Engineer: The target is ribosome-binding factor A.
Target sequence: MNEKYYRSIRISEVLKKEISYIFLKKINDPRIIKSMLTVLDIKLSKDLSNANIYIGFMTENNKDICNKTIKIVQNCAGYIRSLLSKKIQLRITPILNFKHDTSFSTGNYISNIINQIKNN
Starting binder: DEKERAENLALLEKLEKKLSKAESERAEVEASTSISPEEKERKLRNYDRLIFILNRPIDVIRSFQ

Predicted structure:
């Protein structure tokens, strides 16, 4: 019981690290890149079959654009899952469910500065 | 691989330079006596948000070092 709990915590931490890296380096969709999303938290089911991944948008406050971006990210879930399966020693890689965490946002000024970094 | 590691180091250096610049500009605003208290607070809040945003990818890249 306690062994499964500690393993679940470690798996969640590894998933957060690896998914964050995938968004930073492995996702080339410009709509995702422009959004400057951040993985805020991961909640893993007890049987390790599903992961809820909570996303904050650093550069966009428009709810409609955030919802569209989450849908685009969800459409990439299979690709992300395939990358995870190569990095994580699990019998079955969890199904990924991306969710918008509306408690986090940034202003337009910050968006312009961040876009300058991405553009060079 | 070595190419990806080199790309990550280059990105990290670029982000760290931007972070250092933002921290320096924030310090100038904090020390300023020539702007209104309302404008100072707004600028400091904006720099705090920028510094937070820049630290996210920096932390990710550093976690793989």
């Amino acid at each position: 019981m306690n062994e499964k709990y500690y393993r679940s915590i470690r798996i969640s931490e590894v998933l957060k690290k690896e998914i964050s890296y995938i968004f930073l380096k492995k996702i080339n969709d410009p709509r995702i890149i422009k959004s400057m999303l951040t993985v805020l938290d991961i909640k893993l089911s007890k049987d390790l079959s599903n992961a809820n991944i909570y996303i904050g948008f650093m550069t966009e406050n428009n709810k409609d654009i955030c919802n569209k971006t989450i849908k685009i990210v969800q459409n990439c879930a299979g690709y992300i899952r395939s990358l995870l399966s190569k990095k994580i020693q699990l019998r079955i890689t969890p199904i990924l469910n991306f969710k918008h965490d509306t408690s986090f946002s940034t202003g337009n000024y910050i968006s312009n500065i961040i876009n300058q970094i991405k553009n060079n | 691989d070595e190419k990806e590691r080199a790309e990550n180091l280059a990105l990290l250096e670029k982000l760290e330079k931007k972070l250092s610049k933002a921290e320096s500009e924030r310090a100038e605003v904090e020390a300023s006596t020539s702007i209104s208290p309302e404008e100072k607070e707004r600028k400091l809040r904006n720099y705090d948000r920028l510094i937070f945003i820049l630290n996210r990818p920096i932390d990710v890249i550093r976690s793989f070092q």
Every structure and every binding effect discussed here is computed, not measured.

Engineer: The starting design is the incumbent. The first variant combines Y47F and F64D, both in the binder's helix 2. Y47 has no steady contact with the target, while F64 packs against the target's K17, E18 and Y21. Does the pair undermine what the incumbent already does well?

Analyst: Yes, the predictions say it undermines it badly, so the incumbent stays. The model no longer places the binder reliably, leaving no new contacts to read. A likely factor is that D64 gives up the aromatic ring and puts a negative charge near the target's E18, though Y47F changes too and the two aren't separated.

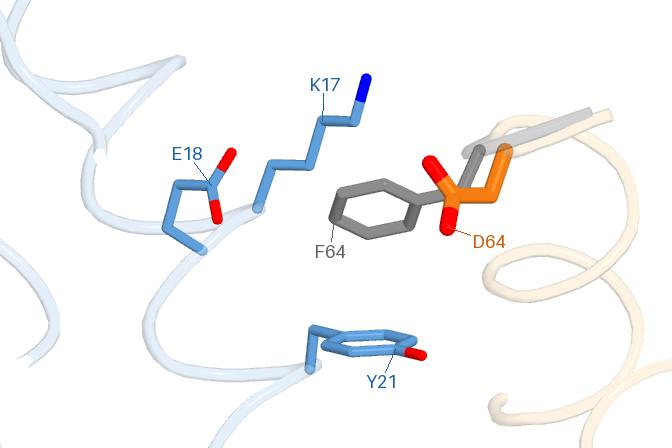
F64D with the old side chain in gray, the new one in orange and the target's K17, E18 and Y21 in blue, the variant laid onto the earlier design's pose. Dashes in these pictures mark polar contacts in a single prediction; the discussion ignores those that don't recur across predictions.

Engineer: Next, E4A with Y47F. E4, in helix 1, hydrogen-bonds to and packs on the target's Y21 and forms a salt bridge with its K26. Y47 is still without a steady contact. Briefly: this pair and binding?

Analyst: Impairs it, by a plain margin in the predictions; the incumbent is unchanged. The binding pose becomes uncertain. Alanine has neither charge nor hydrogen-bonding groups in its side chain, so losing the links to Y21 and K26 probably matters, but Y47F may contribute.

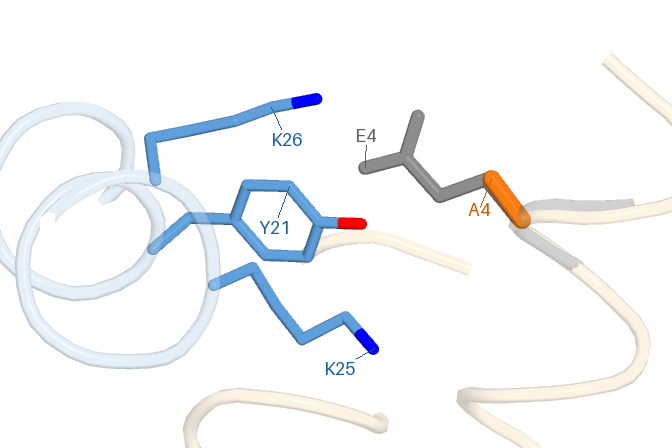
E4A beside the target's Y21, K25 and K26, the variant laid onto the earlier design's pose.

Engineer: Now a single mutation, K18E in helix 1. K18 packs on the target's I117. Will the target be bound less tightly?

Analyst: Yes, less tightly, the model expects, and plainly so. K18 remains in the incumbent. No dependable pose comes back for E18. Glutamate reverses the charge and has a shorter carbon chain to lay against I117, which may be the trouble, but one lost contact hardly explains the whole result.

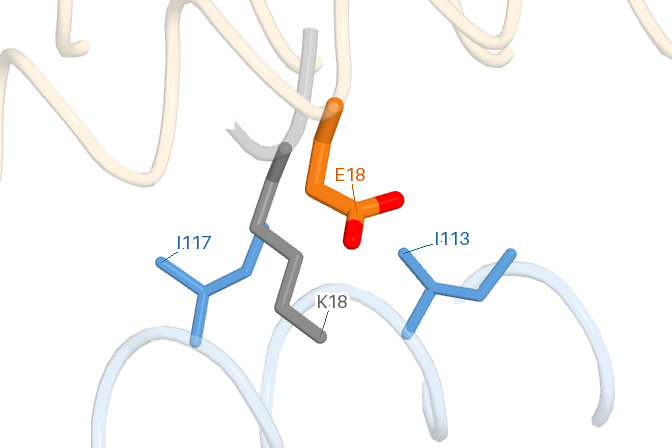
K18E with the target's I113 and I117.

Engineer: The following variant carries E7L and R49K. E7, in helix 1, pairs its charge with the target's K25; R49, in helix 2, packs on I110. Does this undermine the incumbent's strengths?

Analyst: Yes, severely, by prediction, and neither mutation is kept. The interface can't be modelled with confidence. Leucine can't form E7's salt bridge, a reasonable suspect. Lysine keeps the positive charge at 49 but not arginine's larger, flat end group. The pair doesn't show which change costs more.

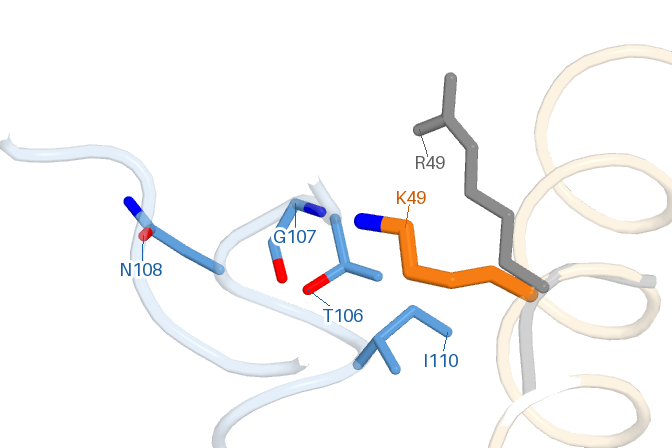
R49K with the target's T106, G107, N108 and I110, the variant laid onto the earlier design's pose.

Engineer: Two neighbors in helix 2 change next: L50I and F52N. L50 packs on the target's I113, and F52 on M58 and F104. Briefly, what happens to binding?

Analyst: The predictions show it strongly impaired, and the incumbent holds. Neither new residue has a trustworthy set of contacts. L50I swaps one greasy side chain for another of the same size, while F52N puts a small polar group where an aromatic ring met M58 and F104. That makes F52N the likelier culprit, but only by inference.

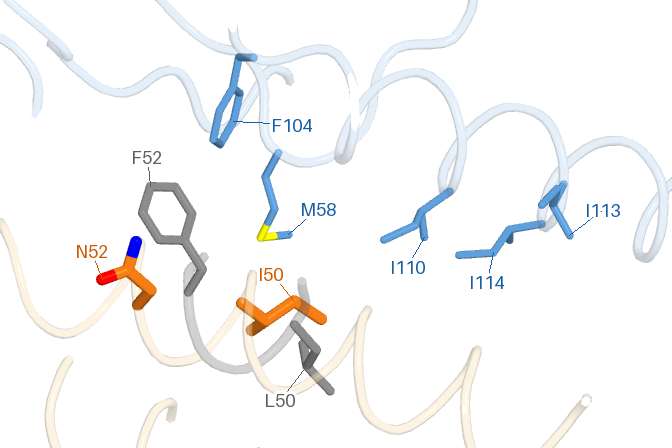
F52N and L50I with the target's M58, F104, I110, I113 and I114.

Engineer: F64T comes alone. F64 still packs on the target's K17, E18 and Y21. Is the target bound less tightly with threonine there?

Analyst: Yes, much less tightly, according to the model, so F64 stays. The pose is again unreliable. With no second mutation to share the blame, this result shows that the position matters. Threonine is small and has no ring, so it probably can't replace the surface F64 offered.

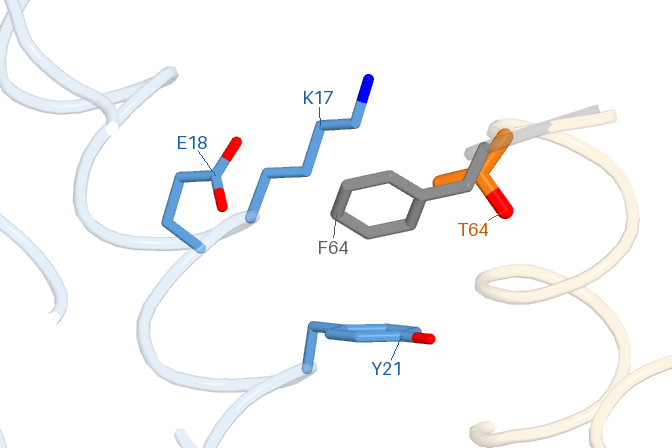
F64T with the target's K17, E18 and Y21, the variant laid onto the earlier design's pose.

Engineer: Position 64 changes again, to histidine, together with I53W. I53, also in helix 2, packs on the target's M58 and I114. Does I53W with F64H undermine the incumbent?

Analyst: No, it builds on it: predicted binding is plainly better, and W53 and H64 both enter the new incumbent. W53 packs on T38, G56, F57 and M58. H64 hydrogen-bonds to E18 and still packs on Y21, though F52 loses M58. Histidine is both aromatic and polar, which may suit this spot better than aspartate or threonine. The two gains can't be credited separately.

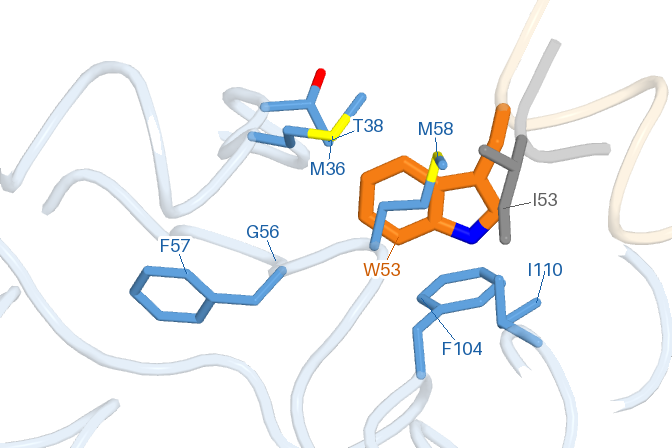
I53W with the target's M36, T38, G56, F57, M58, F104 and I110.

Engineer: From that incumbent, L11V in helix 1 and R56E in helix 2. L11 only brushes the target's L24; R56 packs on T38. Briefly: this variant and binding?

Analyst: Impaired, plainly, in the predictions; L11 and R56 are retained. V11 has no steady contact, E56 only grazes T38, and V60 loses its packing on L24. Glutamate is shorter than arginine, which may explain the weaker contact at T38. The share owed to L11V is unknown.

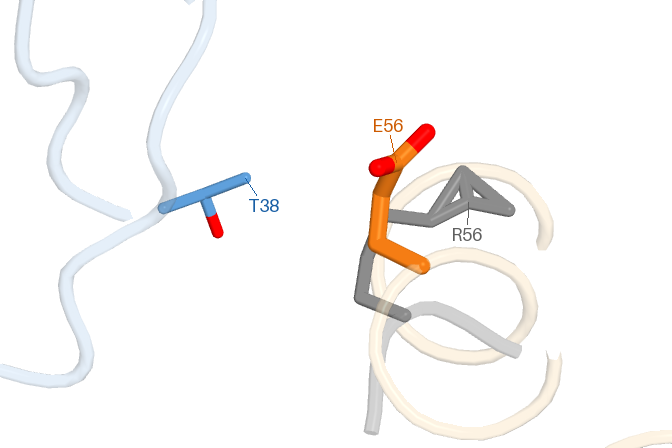
R56E with the target's T38.

Engineer: This one pairs R49K with W53I, returning position 53 to its starting residue. R49 packs on the target's I110, and W53 on T38, G56, F57 and M58. Will the target be held less tightly?

Analyst: Yes, far less tightly, the model predicts. R49 and W53 stay. The binder shifts, K49 finds no steady contact, and I53 merely skims M36. Isoleucine is much smaller than tryptophan, so in this setting it probably leaves surface uncovered. R49K could be just as responsible.

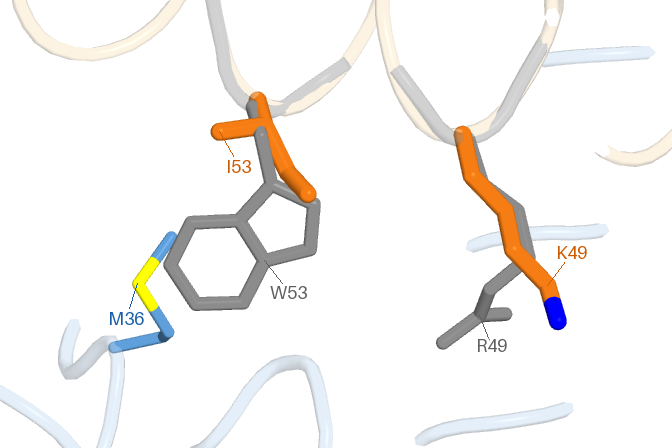
W53I and R49K with the target's M36, the old binder laid onto the new pose.

Engineer: Then E25Q and R56P. E25, in helix 1, has no steady target contact; R56 packs on T38. Does the pair undermine the incumbent?

Analyst: Yes, it is predicted to, by a plain margin, and the incumbent carries on. Q25 still touches nothing steadily, and P56 has only a faint contact with T38. Proline lacks arginine's long, charged side chain and fits poorly inside a helix, so R56P looks the more likely cause.

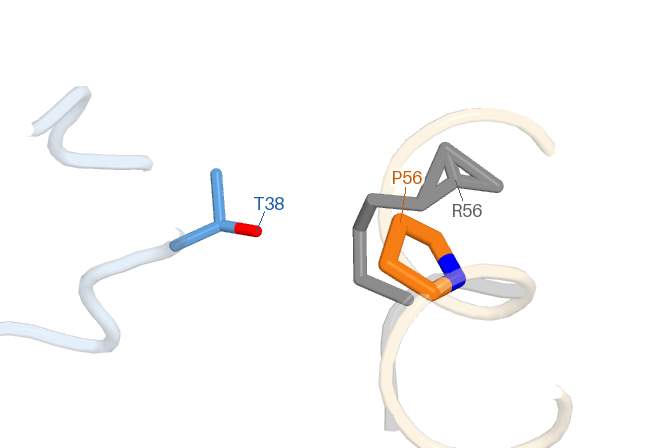
R56P with the target's T38.

Engineer: E4D and E25R, both in helix 1. E4 hydrogen-bonds to and packs on the target's Y21 and pairs with K26. E25 is without steady contact. Briefly, the effect on binding?

Analyst: Worse, plainly, as modelled; E4 and E25 remain. The pose moves, and D4 comes only marginally near K25 and K26, while R25 makes no steady contact. Aspartate keeps the negative charge but is shorter, so reach may matter at position 4 as well as charge. E25R isn't ruled out.

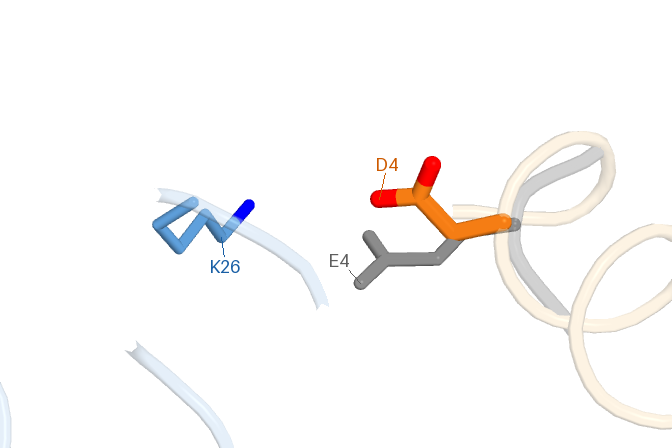
E4D with the target's K26, the old binder laid onto the new pose.

Engineer: Two more in helix 2: R49I and V60Y. R49 packs on the target's I110, V60 on S20, Y21 and L24. Is binding less tight?

Analyst: Yes, by a large predicted margin, and neither is adopted. The model can't fix the binder in place. Isoleucine removes the charge at 49, and tyrosine is much bulkier than valine at 60. Either could disturb the fit; the data don't say which.

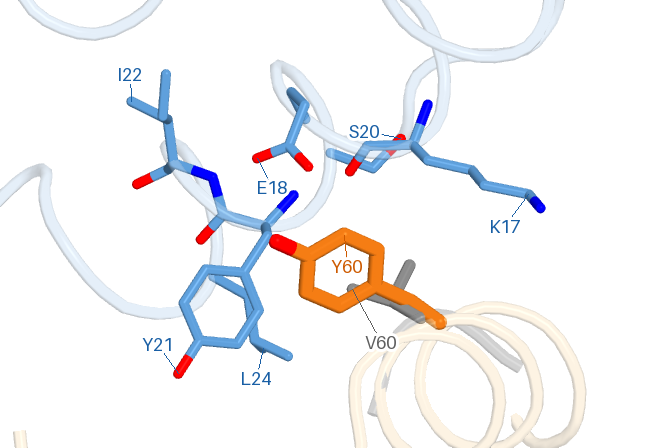
V60Y with the target's K17, E18, S20, Y21, I22 and L24, the variant laid onto the earlier design's pose.

Engineer: P57Q is a lone change in helix 2, where P57 has only a slight contact with the target's L24. Does it undermine the incumbent?

Analyst: No, it adds to it: binding is predicted to be plainly better, and Q57 is carried forward. The pose shifts. Q57 packs on L24, F52 gains M58 and I110, and W53 hydrogen-bonds to M36's backbone. In exchange, E4 loses its packing on Y21 and W53 its packing on T38 and F57. Glutamine suits a helix better than proline, a plausible part of the reason.

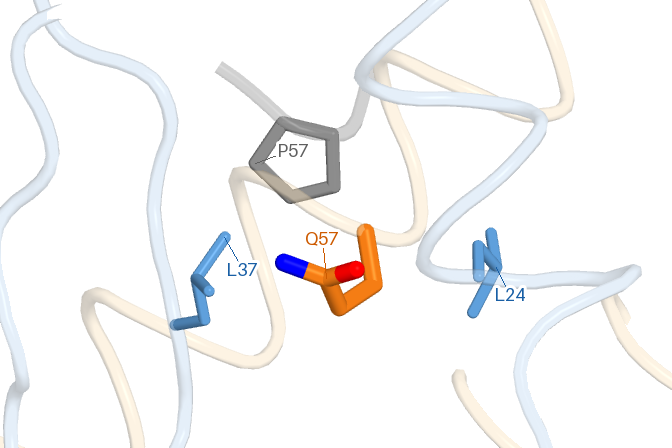
P57Q with the target's L24 and L37.

Engineer: Next, E30I in helix 1 with D48P in helix 2. E30 has no steady contact; D48 packs on the target's I114. Briefly: this variant and binding?

Analyst: No clear effect is predicted, so the incumbent remains. I30 still has no steady contact. P48 packs on I114 and I117, and R26 no longer sits near the like-charged K118, but F52 loses I110. These gains and losses may roughly cancel.

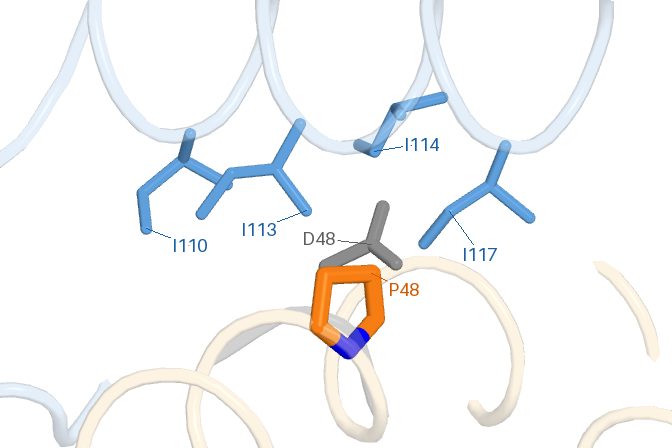
D48P with the target's I110, I113, I114 and I117.

Engineer: W53I returns, now with R56Q. W53 packs on the target's M36 and M58 and hydrogen-bonds to the backbone of M36 and L37. R56 packs on T38 and hydrogen-bonds to V39's backbone, but sits near the like-charged K16. Is the target bound less tightly?

Analyst: No, more tightly, the predictions say, by a plain margin. I53 and Q56 join the incumbent. I53 packs on M36, T38, M58 and F104. Q56 hydrogen-bonds to T38 and keeps the bond to V39's backbone. R49 gains packing on F104 and hydrogen bonds to the backbone of M58 and S105, while F52 loses M58. Neutral glutamine probably relieves the repulsion from K16 while still bonding, but the two mutations aren't isolated.

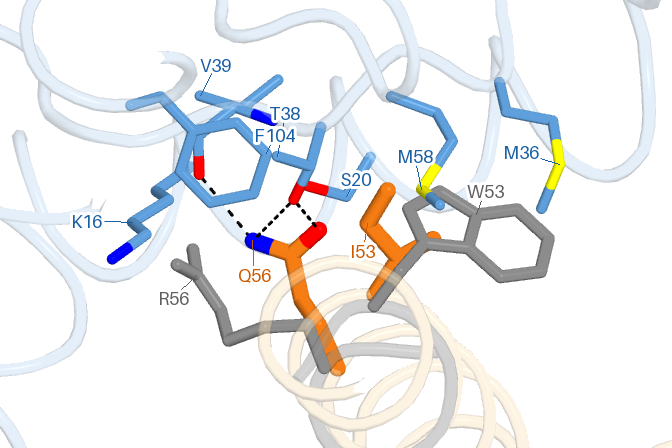
W53I and R56Q with the target's K16, S20, M36, T38, V39, M58 and F104.

Engineer: Two tyrosines: L11Y and R49Y. L11 slightly touches the target's L24 and K25. R49 packs on M58, F104 and S105 and hydrogen-bonds to the backbone of M58 and S105. Does this undermine the incumbent?

Analyst: Yes, plainly, by the model's estimate, and both are dropped. Y11 packs on K25, but E7 loses its salt bridge there. Y49 hydrogen-bonds to F104's backbone and packs on I110, while F52 loses L40 and I53 loses M36. Tyrosine lacks arginine's charge and its several hydrogen-bonding groups, which may explain the poorer network at 49.

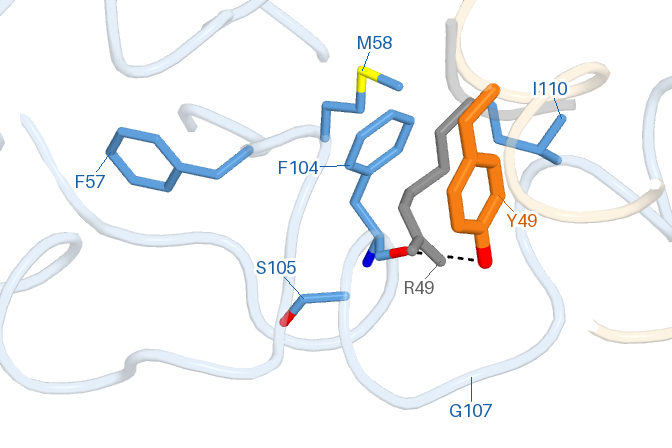
R49Y with the target's F57, M58, F104, S105, G107 and I110.

Engineer: F52Y alone. F52 packs on the target's L40, F104, Y109 and I110. Briefly, what about binding?

Analyst: No real change is predicted, so F52 stays. Y52 keeps all four contacts and adds I113. Tyrosine preserves the ring and adds only a hydroxyl, so a similar result is unsurprising.

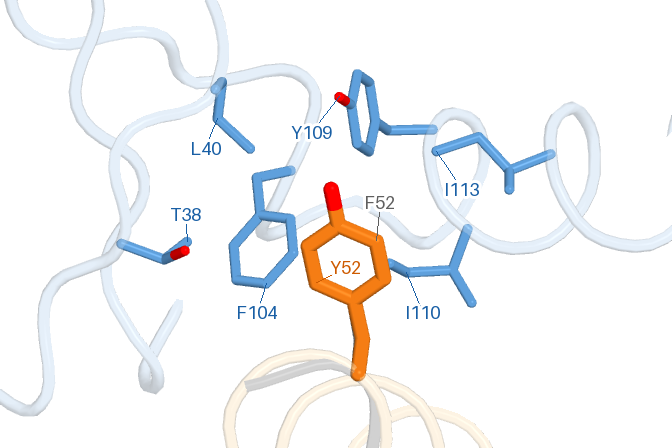
F52Y with the target's T38, L40, F104, Y109, I110 and I113.

Engineer: And R45Y, also in helix 2? R45 barely meets the target's T106 and G107. Is binding less tight?

Analyst: No, about equally tight, as computed; the incumbent is kept. Y45 packs on I110 and hydrogen-bonds to the backbone of F104 and G107. Yet R49 trades its bond to S105's backbone for one to F57's, and F52 loses L40. The new contacts may simply be offset by those changes.

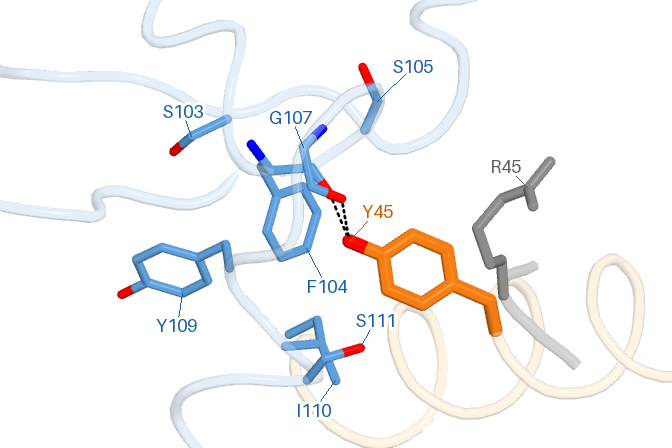
R45Y with the target's S103, F104, S105, G107, Y109, I110 and S111.

Engineer: Which design finishes best?

Analyst: The one carrying R56Q, P57Q and F64H, with position 53 back at isoleucine. Its binding is predicted to be far better than the starting design's.
Final binder: DEKERAENLALLEKLEKKLSKAESERAEVEASTSISPEEKERKLRNYDRLIFILNQQIDVIRSHQ

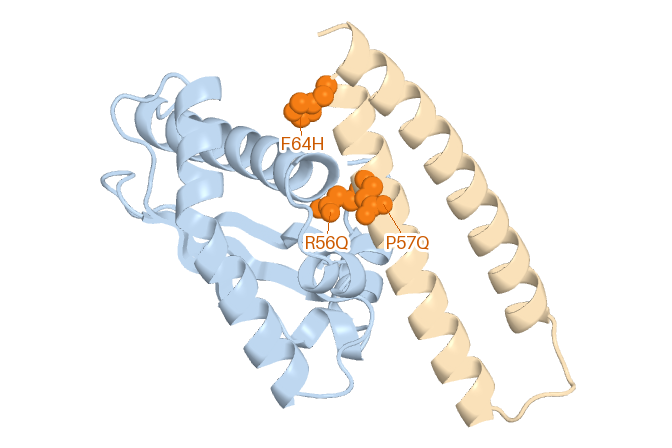
The whole final complex, with the target in pale blue, the binder in pale orange and the side chains that differ from the start as orange spheres.

Engineer: So what does this target want from a binder?

Analyst: On helix 1, the predictions favor acids facing the target's lysines: E4 toward K26 and E7 toward K25, with E4 and N8 also bonding to Y21. Shortening or neutralizing E4 goes badly, though always alongside another mutation. N8 is never tested. K18 is best not made acidic.

On helix 2, position 52 favors an aromatic ring against F104, Y109 and I110; phenylalanine and tyrosine do equally well, and asparagine fares badly in a pair. R49 appears valuable for its backbone hydrogen bonds: lysine, isoleucine and tyrosine all accompany losses, though never alone. Position 53 wants a hydrophobic side chain, but whether tryptophan or isoleucine serves better depends on its surroundings.

At 56, a neutral side chain that can hydrogen-bond looks better than a bulky positive one near K16, while glutamate and proline both come with losses. At 57, glutamine is favored over proline, with no partner to confuse the result. V60 fits against S20 and Y21, and a larger residue there is a risk. Position 64 favors an aromatic, ideally one that can also bond to E18; threonine clearly fails in the predictions, and aspartate does too in its pair.